# Reading the interface of a glutaredoxin minibinder

The target is a glutaredoxin from Porcincola intestinalis, a member of a family of small thiol redox proteins.

Target sequence: MKQVKAFILSGCPYCKKARLAYNELCENNASYREVPVDWILEDQQPDIADQYDYYYTPTMYVDEQKVYESHPGQTYEEIRDEVEKVLKAALA

The target's site includes the stretch from Leu9 to Tyr14, nearby Lys16, the acidic residues Glu42, Asp43 and Asp50, and a tyrosine-rich loop from Tyr52 to Thr57. The binder is a helical protein of 65 residues that begins without a reliably modelled position on the target.

Starting sequence: QNFSPEDEAEVKAIAEIAIKRARKKYELTEAQEEQIVSMVKDLFFEYEPGEIVNRVLAELPKLLN

Structure prediction before any mutation:
């Protein structure tokens, strides 16, 4: 099973939506809860975040491979679909 | 609005994050870094830190051209 790293910032609205989407997906599918997800606050752990190449938050990696990077204008449903792709990639 | 010493420190912290992200795509002059600080100040009382950073980074191409 692969590990997910999710890079976020405090007070980022897309990051909040990604967290809510993750919780919804895990409530509806117990397999997603088995995926180890490390939610890394860039503002609290800059040394870790500086090792990764991303521009927008949230950005999610599966075993060091970037799978999702957000962009302005995403809806909740779009963010949820991307988070689900990340969880599926980790389970594959 | 008036910036307390605590507000100024937070503005600086937010701007440093934005500048760090911006340097992944752009070479920034000192003047351009000061422009980023100014953008953060303009948004400071309206938005949370993560939204400020995203907004600054989305507008940055216009500023740098």
């Amino acid at each position: 099973m692969k590990q997910v790293k999710a890079f976020i910032l405090s007070g980022c609205p897309y990051c909040k939506k990604a967290r809510l989407a993750y919780n919804e997906l895990c409530e509806n599918n117990a397999s997603y809860r088995e995926v180890p997800v490390d939610w890394i606050l860039e503002d609290q752990q800059p040394d870790i975040a500086d090792q990764y190449d991303y521009y927008y938050t949230p950005t999610m990696y599966v075993d060091e491979q970037k799978v999702y990077e957000s962009h302005p204008g995403q809806t909740y449903e779009e963010i949820r679909d991307e988070v689900e792709k990340v969880l599926k990639a980790a389970l594959a | 609005q008036n910036f307390s010493p605590e507000d100024e420190a937070e503005v600086k912290a937010i701007a440093e994050i934005a500048i760090k992200r911006a340097r992944k795509k752009y070479e920034l002059t000192e003047a351009q870094e000061e422009q980023i600080v100014s953008m953060v100040k303009d948004l400071f009382f309206e938005y949370e830190p993560g939204e400020i950073v995203n907004r600054v980074l989305a507008e940055l191409p216009k500023l740098l051209n």

Every structure and binding verdict here comes from computation, not from experiment. Each variant is made from, and compared with, the best design so far, called the template.

## p.Glu6Ala

Problem: What follows from trimming the binder's Glu6, in helix 1, to alanine?

Solution: The prediction hardly moves, and the template stays. The swap removes a negative charge, but neither design docks convincingly, so there are no contacts to interpret.

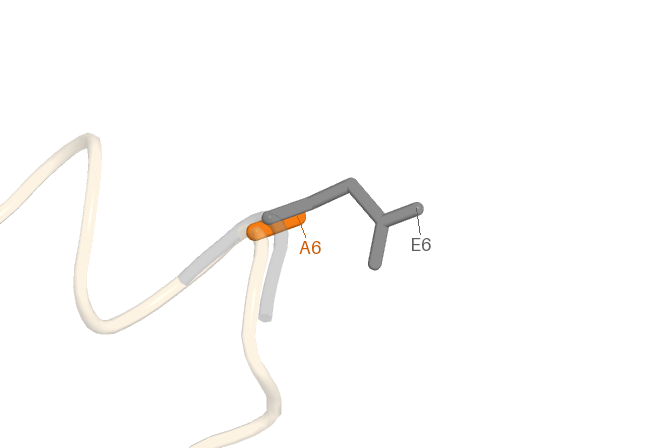
In these close-ups the old side chain is gray, the new one orange and target residues blue, though none lies near enough to p.Glu6Ala to be drawn. Dashes in these pictures mark polar contacts in a single prediction; the text counts only contacts that most of the models share.

## p.Glu51Tyr

Problem: How does an aromatic ring fare in place of the binder's Glu51, in helix 3?

Solution: It comes out level in the prediction and is not kept. Tyrosine offers more nonpolar surface, yet the binder's placement remains uncertain.

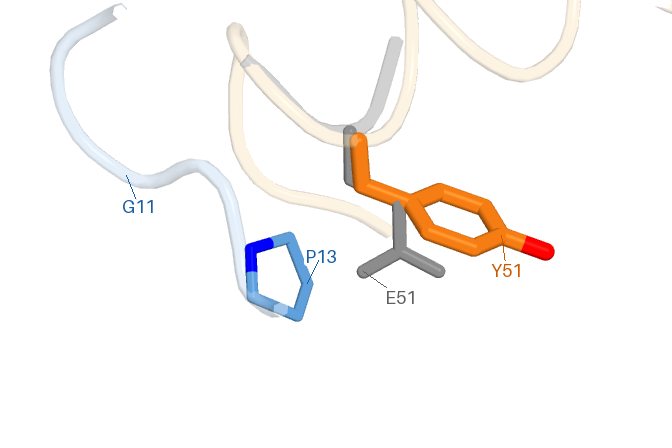
The p.Glu51Tyr swap is shown with target Gly11 and Pro13.

## p.Lys25Leu + p.Gly50Asn

Problem: What happens when the binder takes leucine at 25, in helix 1, and asparagine at 50, in helix 3?

Solution: The variant comes out behind in the prediction and is dropped. One swap removes a charge and the other adds bulk, but with no dependable complex and both made together, neither can be blamed.

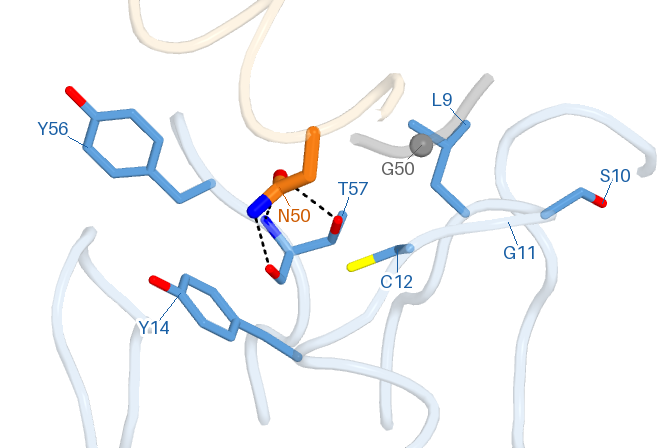
The p.Gly50Asn swap is shown with target Leu9 to Cys12, Tyr14, Tyr56 and Thr57.

## p.Tyr26Met

Problem: Does it matter if methionine replaces Tyr26 in a binder loop?

Solution: Expected affinity is essentially unchanged, so tyrosine stays. Neither the ring nor the flexible chain yields a trustworthy docking arrangement.

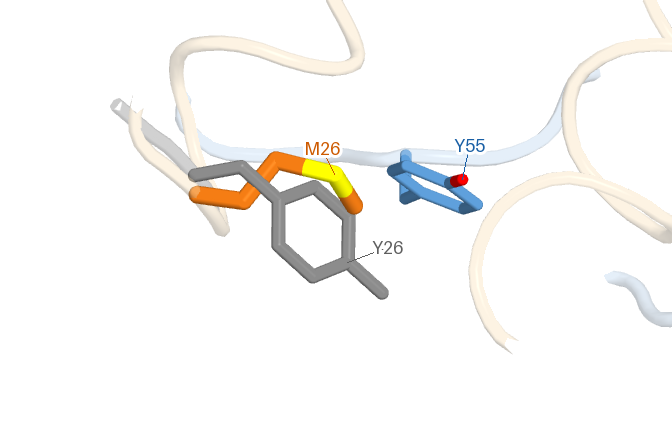
The p.Tyr26Met swap is shown with target Tyr55.

## p.Gly50Pro

Problem: What does proline do in place of the binder's Gly50, in helix 3?

Solution: This variant is expected to be a weaker binder and is discarded. No reliable contacts explain why. Both variants that replace Gly50 fall behind, which may mean the position has little room for a side chain.

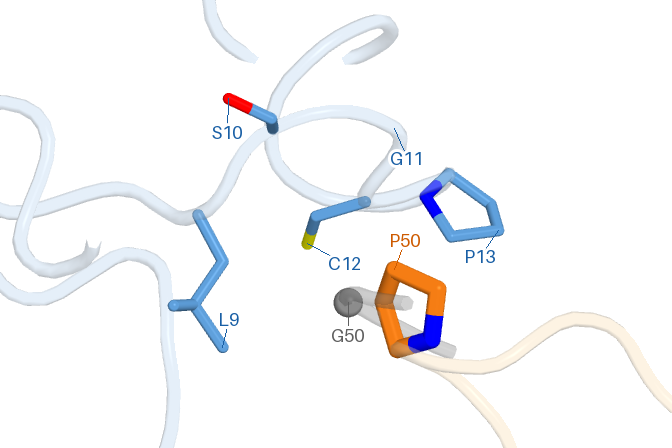
The p.Gly50Pro swap is shown with target Leu9 to Pro13.

## p.Ala58Ser

Problem: What is the effect of adding a hydroxyl to the binder's Ala58, in helix 3?

Solution: The prediction is about the same, and the starting design remains the template. This small gain in polarity leaves the docking unresolved.

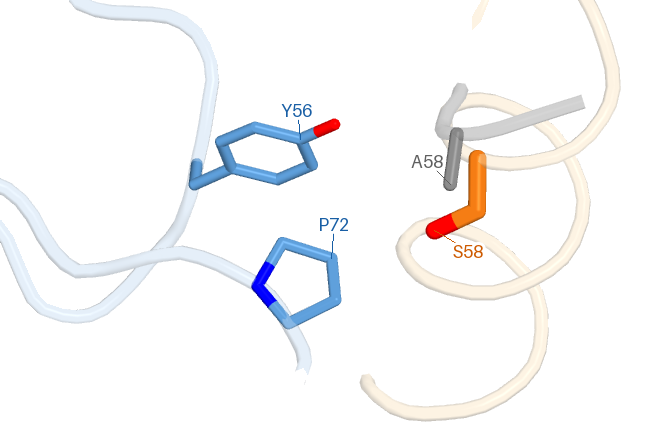
The p.Ala58Ser swap is shown with target Tyr56 and Pro72.

## p.Lys20Arg + p.Pro49Met

Problem: How does the binder fare with arginine at 20, in helix 1, and methionine at 49, in helix 3?

Solution: It comes out far ahead in the prediction and becomes the template. A credible complex now appears, with Arg20 against target Asp50 and Met49 against target Asp43. Arginine suits an acidic neighbour, while methionine offers more reach and backbone freedom than proline. This variant cannot separate their contributions.

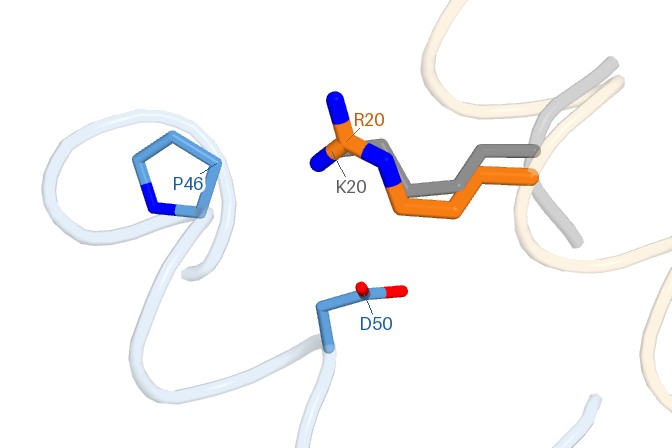
The p.Lys20Arg swap is shown with target Pro46 and Asp50.

## p.Pro61Glu

Problem: What results from exchanging the binder's Pro61, in helix 3, for glutamate?

Solution: The swap is predicted to stabilize the complex greatly and is carried forward. Proline only grazes target Tyr55, whereas glutamate lies against target Tyr56 and hydrogen-bonds to it.

The binder's Arg21 also shifts, leaving target Tyr55 for a salt bridge with target Asp50 and a hydrogen bond to the target's Tyr54 backbone. Binder Lys24 loses its bond to the target's Tyr52 backbone. The gain may reflect both a flexible side chain that reaches Tyr56 and a helix relieved of proline.

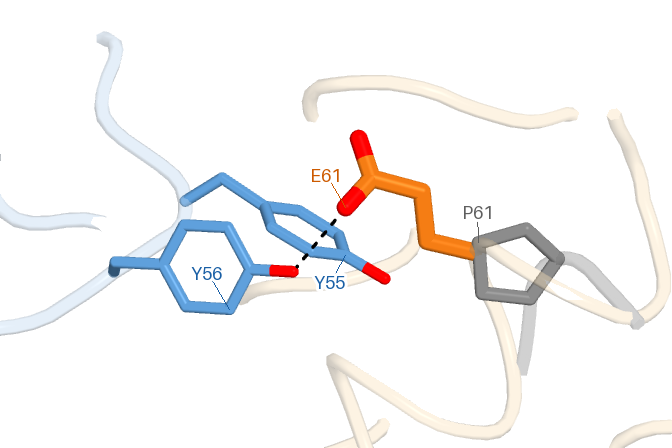
The p.Pro61Glu swap is shown with target Tyr55 and Tyr56.

## p.Asn54Gln

Problem: What comes of lengthening the binder's Asn54, in helix 3, to glutamine?

Solution: Predicted binding holds steady, and the template is retained. Asparagine hydrogen-bonds to the target's Thr57 backbone, while glutamine rests against target Tyr14 and Tyr56. Elsewhere, binder Lys24 regains its bond and Met49 meets target Ser10, but Arg21 loses its bridge to target Asp50. Gains and losses apparently cancel.

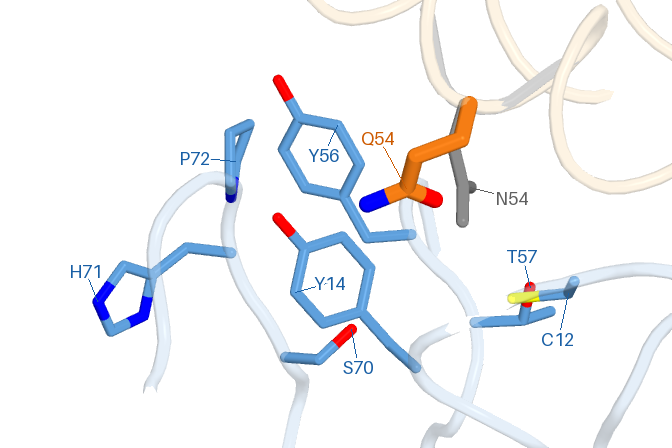
The p.Asn54Gln swap is shown with target Cys12, Tyr14, Tyr56, Thr57 and Ser70 to Pro72.

## p.Arg21Pro

Problem: How does the complex respond to proline at the binder's Arg21, in helix 1?

Solution: The swap is expected to reduce affinity sharply and is rejected. Arginine forms salt bridges with target Glu42 and Asp50, leans on target Tyr54 and hydrogen-bonds to its backbone. Proline merely brushes target Tyr56, and the binder docks differently. Lost charge pairing and a distorted helix are both plausible causes.

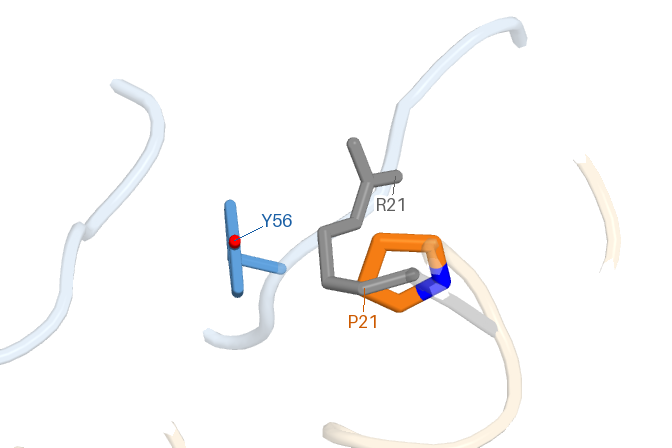
The p.Arg21Pro swap is shown with target Tyr56, with the old binder laid onto the new pose.

## p.Glu61Tyr

Problem: Tyrosine replaces the binder's Glu61 in helix 3; what is the result?

Solution: The variant falls behind in the prediction, so glutamate stays. Close contact and hydrogen bonding with target Tyr56 give way to a glancing touch on target Tyr55 and Tyr56. Binder Arg20 also loses packing against target Asp50, although Lys24 bonds to the target's Tyr52 backbone. The rigid ring seems unable to settle against these tyrosines.

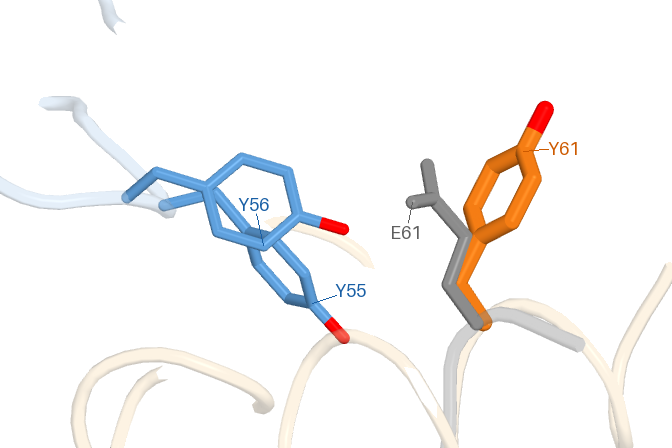
The p.Glu61Tyr swap is shown with target Tyr55 and Tyr56.

## p.Glu61Trp

Problem: What does tryptophan do at the same binder position?

Solution: It is predicted to destabilize the complex severely and is not kept. It too loses the bond to target Tyr56 and only skims the tyrosines. Binder Arg21 gives up its links to target Asp50 and the Tyr54 backbone, and new bonds from Arg21 and Lys24 to the target's Tyr55 and Tyr52 backbones do not compensate. A larger ring probably fits even less well.

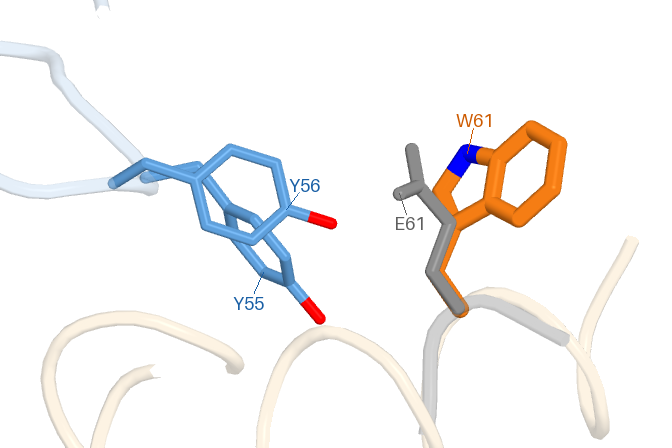
The p.Glu61Trp swap is shown with target Tyr55 and Tyr56.

## p.Leu57Trp

Problem: How is tryptophan received in place of the binder's Leu57, in helix 3?

Solution: The prediction is a near tie, and leucine stays. Leu57 sits against target Tyr55 and bonds to it through the binder's backbone. Tryptophan loses that bond but covers both target Tyr55 and Tyr56. Binder Arg20 gains target Pro46 and Asp47, while Arg21 trades target Asp50 and Tyr54 for the Tyr55 backbone. Broader packing may offset the losses.

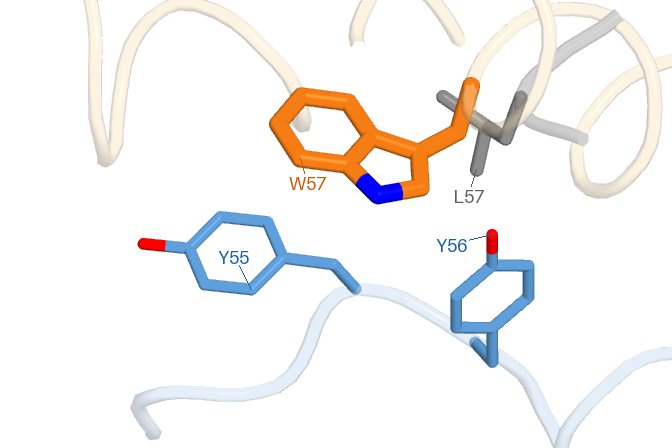
The p.Leu57Trp swap is shown with target Tyr55 and Tyr56.

## p.Ile17Leu + p.Leu57Pro

Problem: What happens with leucine at the binder's position 17, in helix 1, and proline at 57, in helix 3?

Solution: A much weaker binder is expected, and both swaps are dropped. Residue 17 keeps target Asp43 but exchanges nonpolar Leu9 for charged Glu42. Residue 57 leaves target Tyr55 for Tyr56, losing its hydrogen bond. Binder Arg20 and Arg21 both lose contacts with target Asp50, despite gaining others. Proline may disturb helix 3, but neither swap is tested alone.

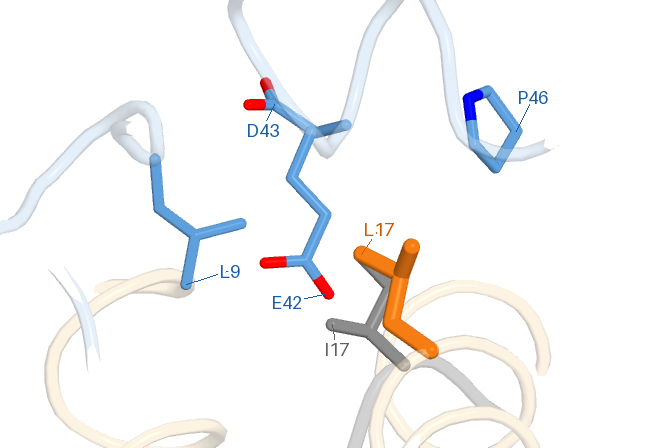
The p.Ile17Leu swap is shown with target Leu9, Glu42, Asp43 and Pro46.

## p.Lys24Asn

Problem: What follows when the binder's Lys24, in helix 1, becomes asparagine?

Solution: The swap is expected to enhance affinity, and the variant becomes the template. Lysine engages target Asp50 through a salt bridge and a bond to its backbone. Asparagine instead hydrogen-bonds to the target's Tyr52 and Tyr54 backbones and nestles against target Asp53.

Binder Arg21 gains contact with target Tyr55 but loses its bond to the Tyr54 backbone. Also gone are Arg20's packing against target Asp50 and the bridge from binder Glu48 to target Lys16. A short amide that can donate and accept hydrogen bonds appears to suit this loop well enough to outweigh those losses.

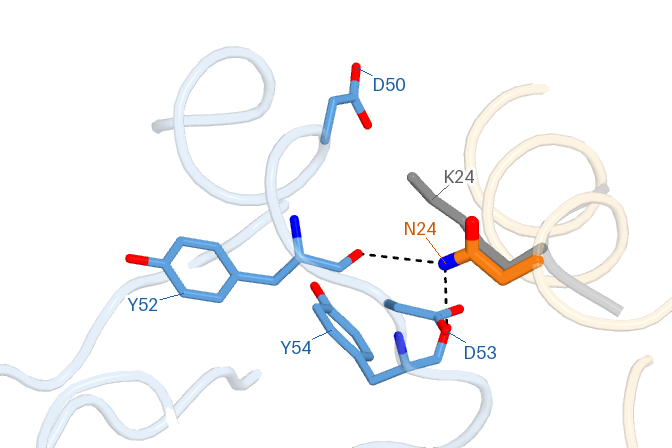
The p.Lys24Asn swap is shown with target Asp50, Tyr52, Asp53 and Tyr54.

## p.Asn54His

Problem: How does histidine compare with the binder's Asn54, in helix 3?

Solution: The two are about even in the prediction, so asparagine remains. Histidine gives up the bond to the target's Thr57 backbone and touches target Tyr14, Tyr56, His71 and Pro72. Binder Arg21 recovers its bond to the target's Tyr54 backbone. As with glutamine, packing seems to substitute for a hydrogen bond without net benefit.

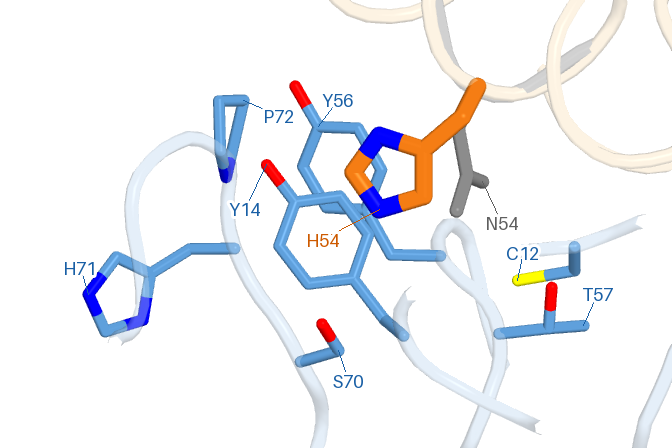
The p.Asn54His swap is shown with target Cys12, Tyr14, Tyr56, Thr57 and Ser70 to Pro72.

## p.Arg20Lys

Problem: What is the effect of restoring lysine at the binder's position 20, in helix 1?

Solution: Expected affinity barely changes, and arginine is retained. Lysine keeps the salt bridge to target Asp50 and adds close contact with it, so either positive side chain seems to serve. This hints that p.Pro49Met drives the earlier joint gain, although the template has since changed.

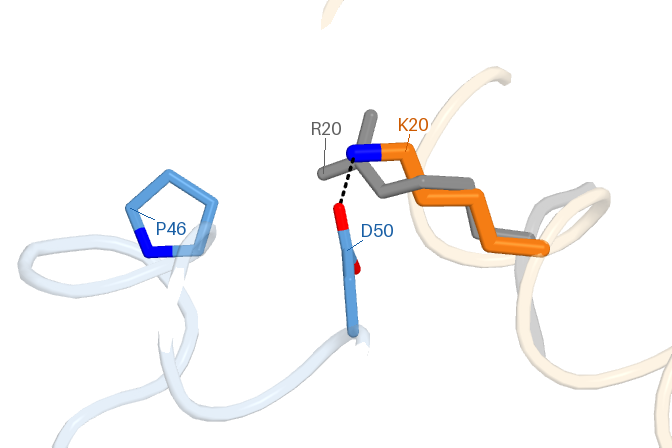
The p.Arg20Lys swap is shown with target Pro46 and Asp50.

## p.Glu61Met

Problem: How does methionine perform in place of the binder's Glu61, in helix 3?

Solution: It draws level in the prediction and is not adopted. The hydrogen bond to target Tyr56 disappears, but methionine lies against target Tyr55 and Tyr56, and binder Asn54 and Ala58 also meet Tyr56. The bond is therefore replaceable. Glutamate and methionine are both flexible and unbranched, which may let them fit where proline and aromatic rings do not.

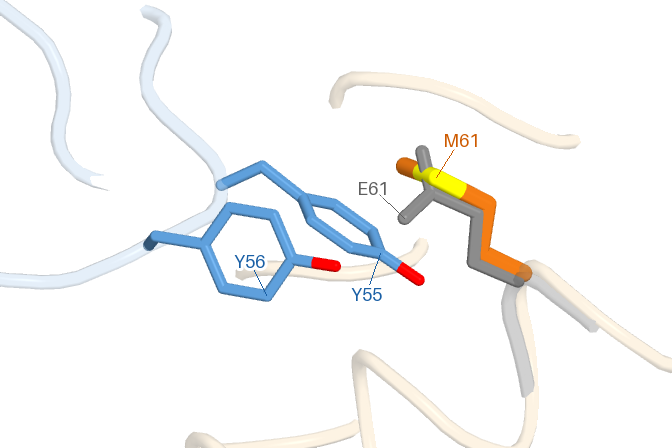
The p.Glu61Met swap is shown with target Tyr55 and Tyr56.

## What this target wants from a binder

The best design carries p.Lys20Arg + p.Lys24Asn + p.Pro49Met + p.Pro61Glu. It comes out far ahead of the start in the prediction, with a confidently modelled interface.

Final sequence: QNFSPEDEAEVKAIAEIAIRRARNKYELTEAQEEQIVSMVKDLFFEYEMGEIVNRVLAELEKLLN

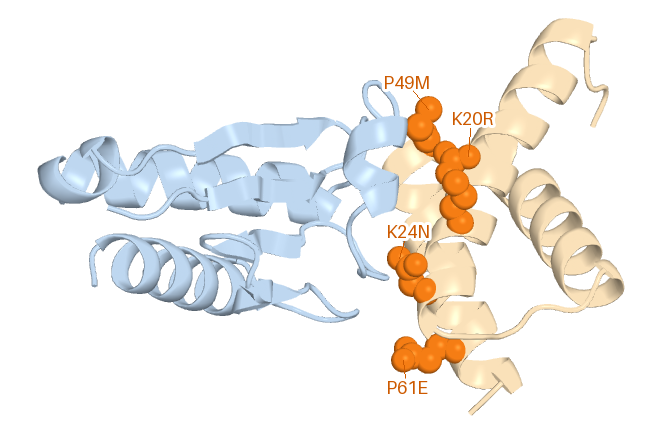
The whole final complex shows the target in pale blue, the binder in pale orange and the side chains that differ from the start as orange spheres.

On binder helix 1, the predictions favor arginine or lysine at 20 and arginine at 21, facing the target's acidic Asp50 and Glu42. They prefer a short amide at 24 to bond with the target's loop backbone. Binder Ile17 covers target Leu9, while Lys25 and Tyr26 flank target Tyr55.

On helix 3, they favor methionine at 49 and glycine at 50, where the backbones of binder Gly50 and Glu51 bond to those of target Ser10 and Gly11. Position 54 accepts asparagine, glutamine or histidine. Beside target Tyr55 and Tyr56, position 57 takes leucine or tryptophan, and position 61 does best with flexible glutamate or methionine.

The predictions argue against aromatic rings at 61 and proline at 21, 50 or 61. Proline at 49 or 57 is also suspect, though judged only in paired swaps. Extra contacts alone do not ensure a predicted gain, because they often come at the cost of others.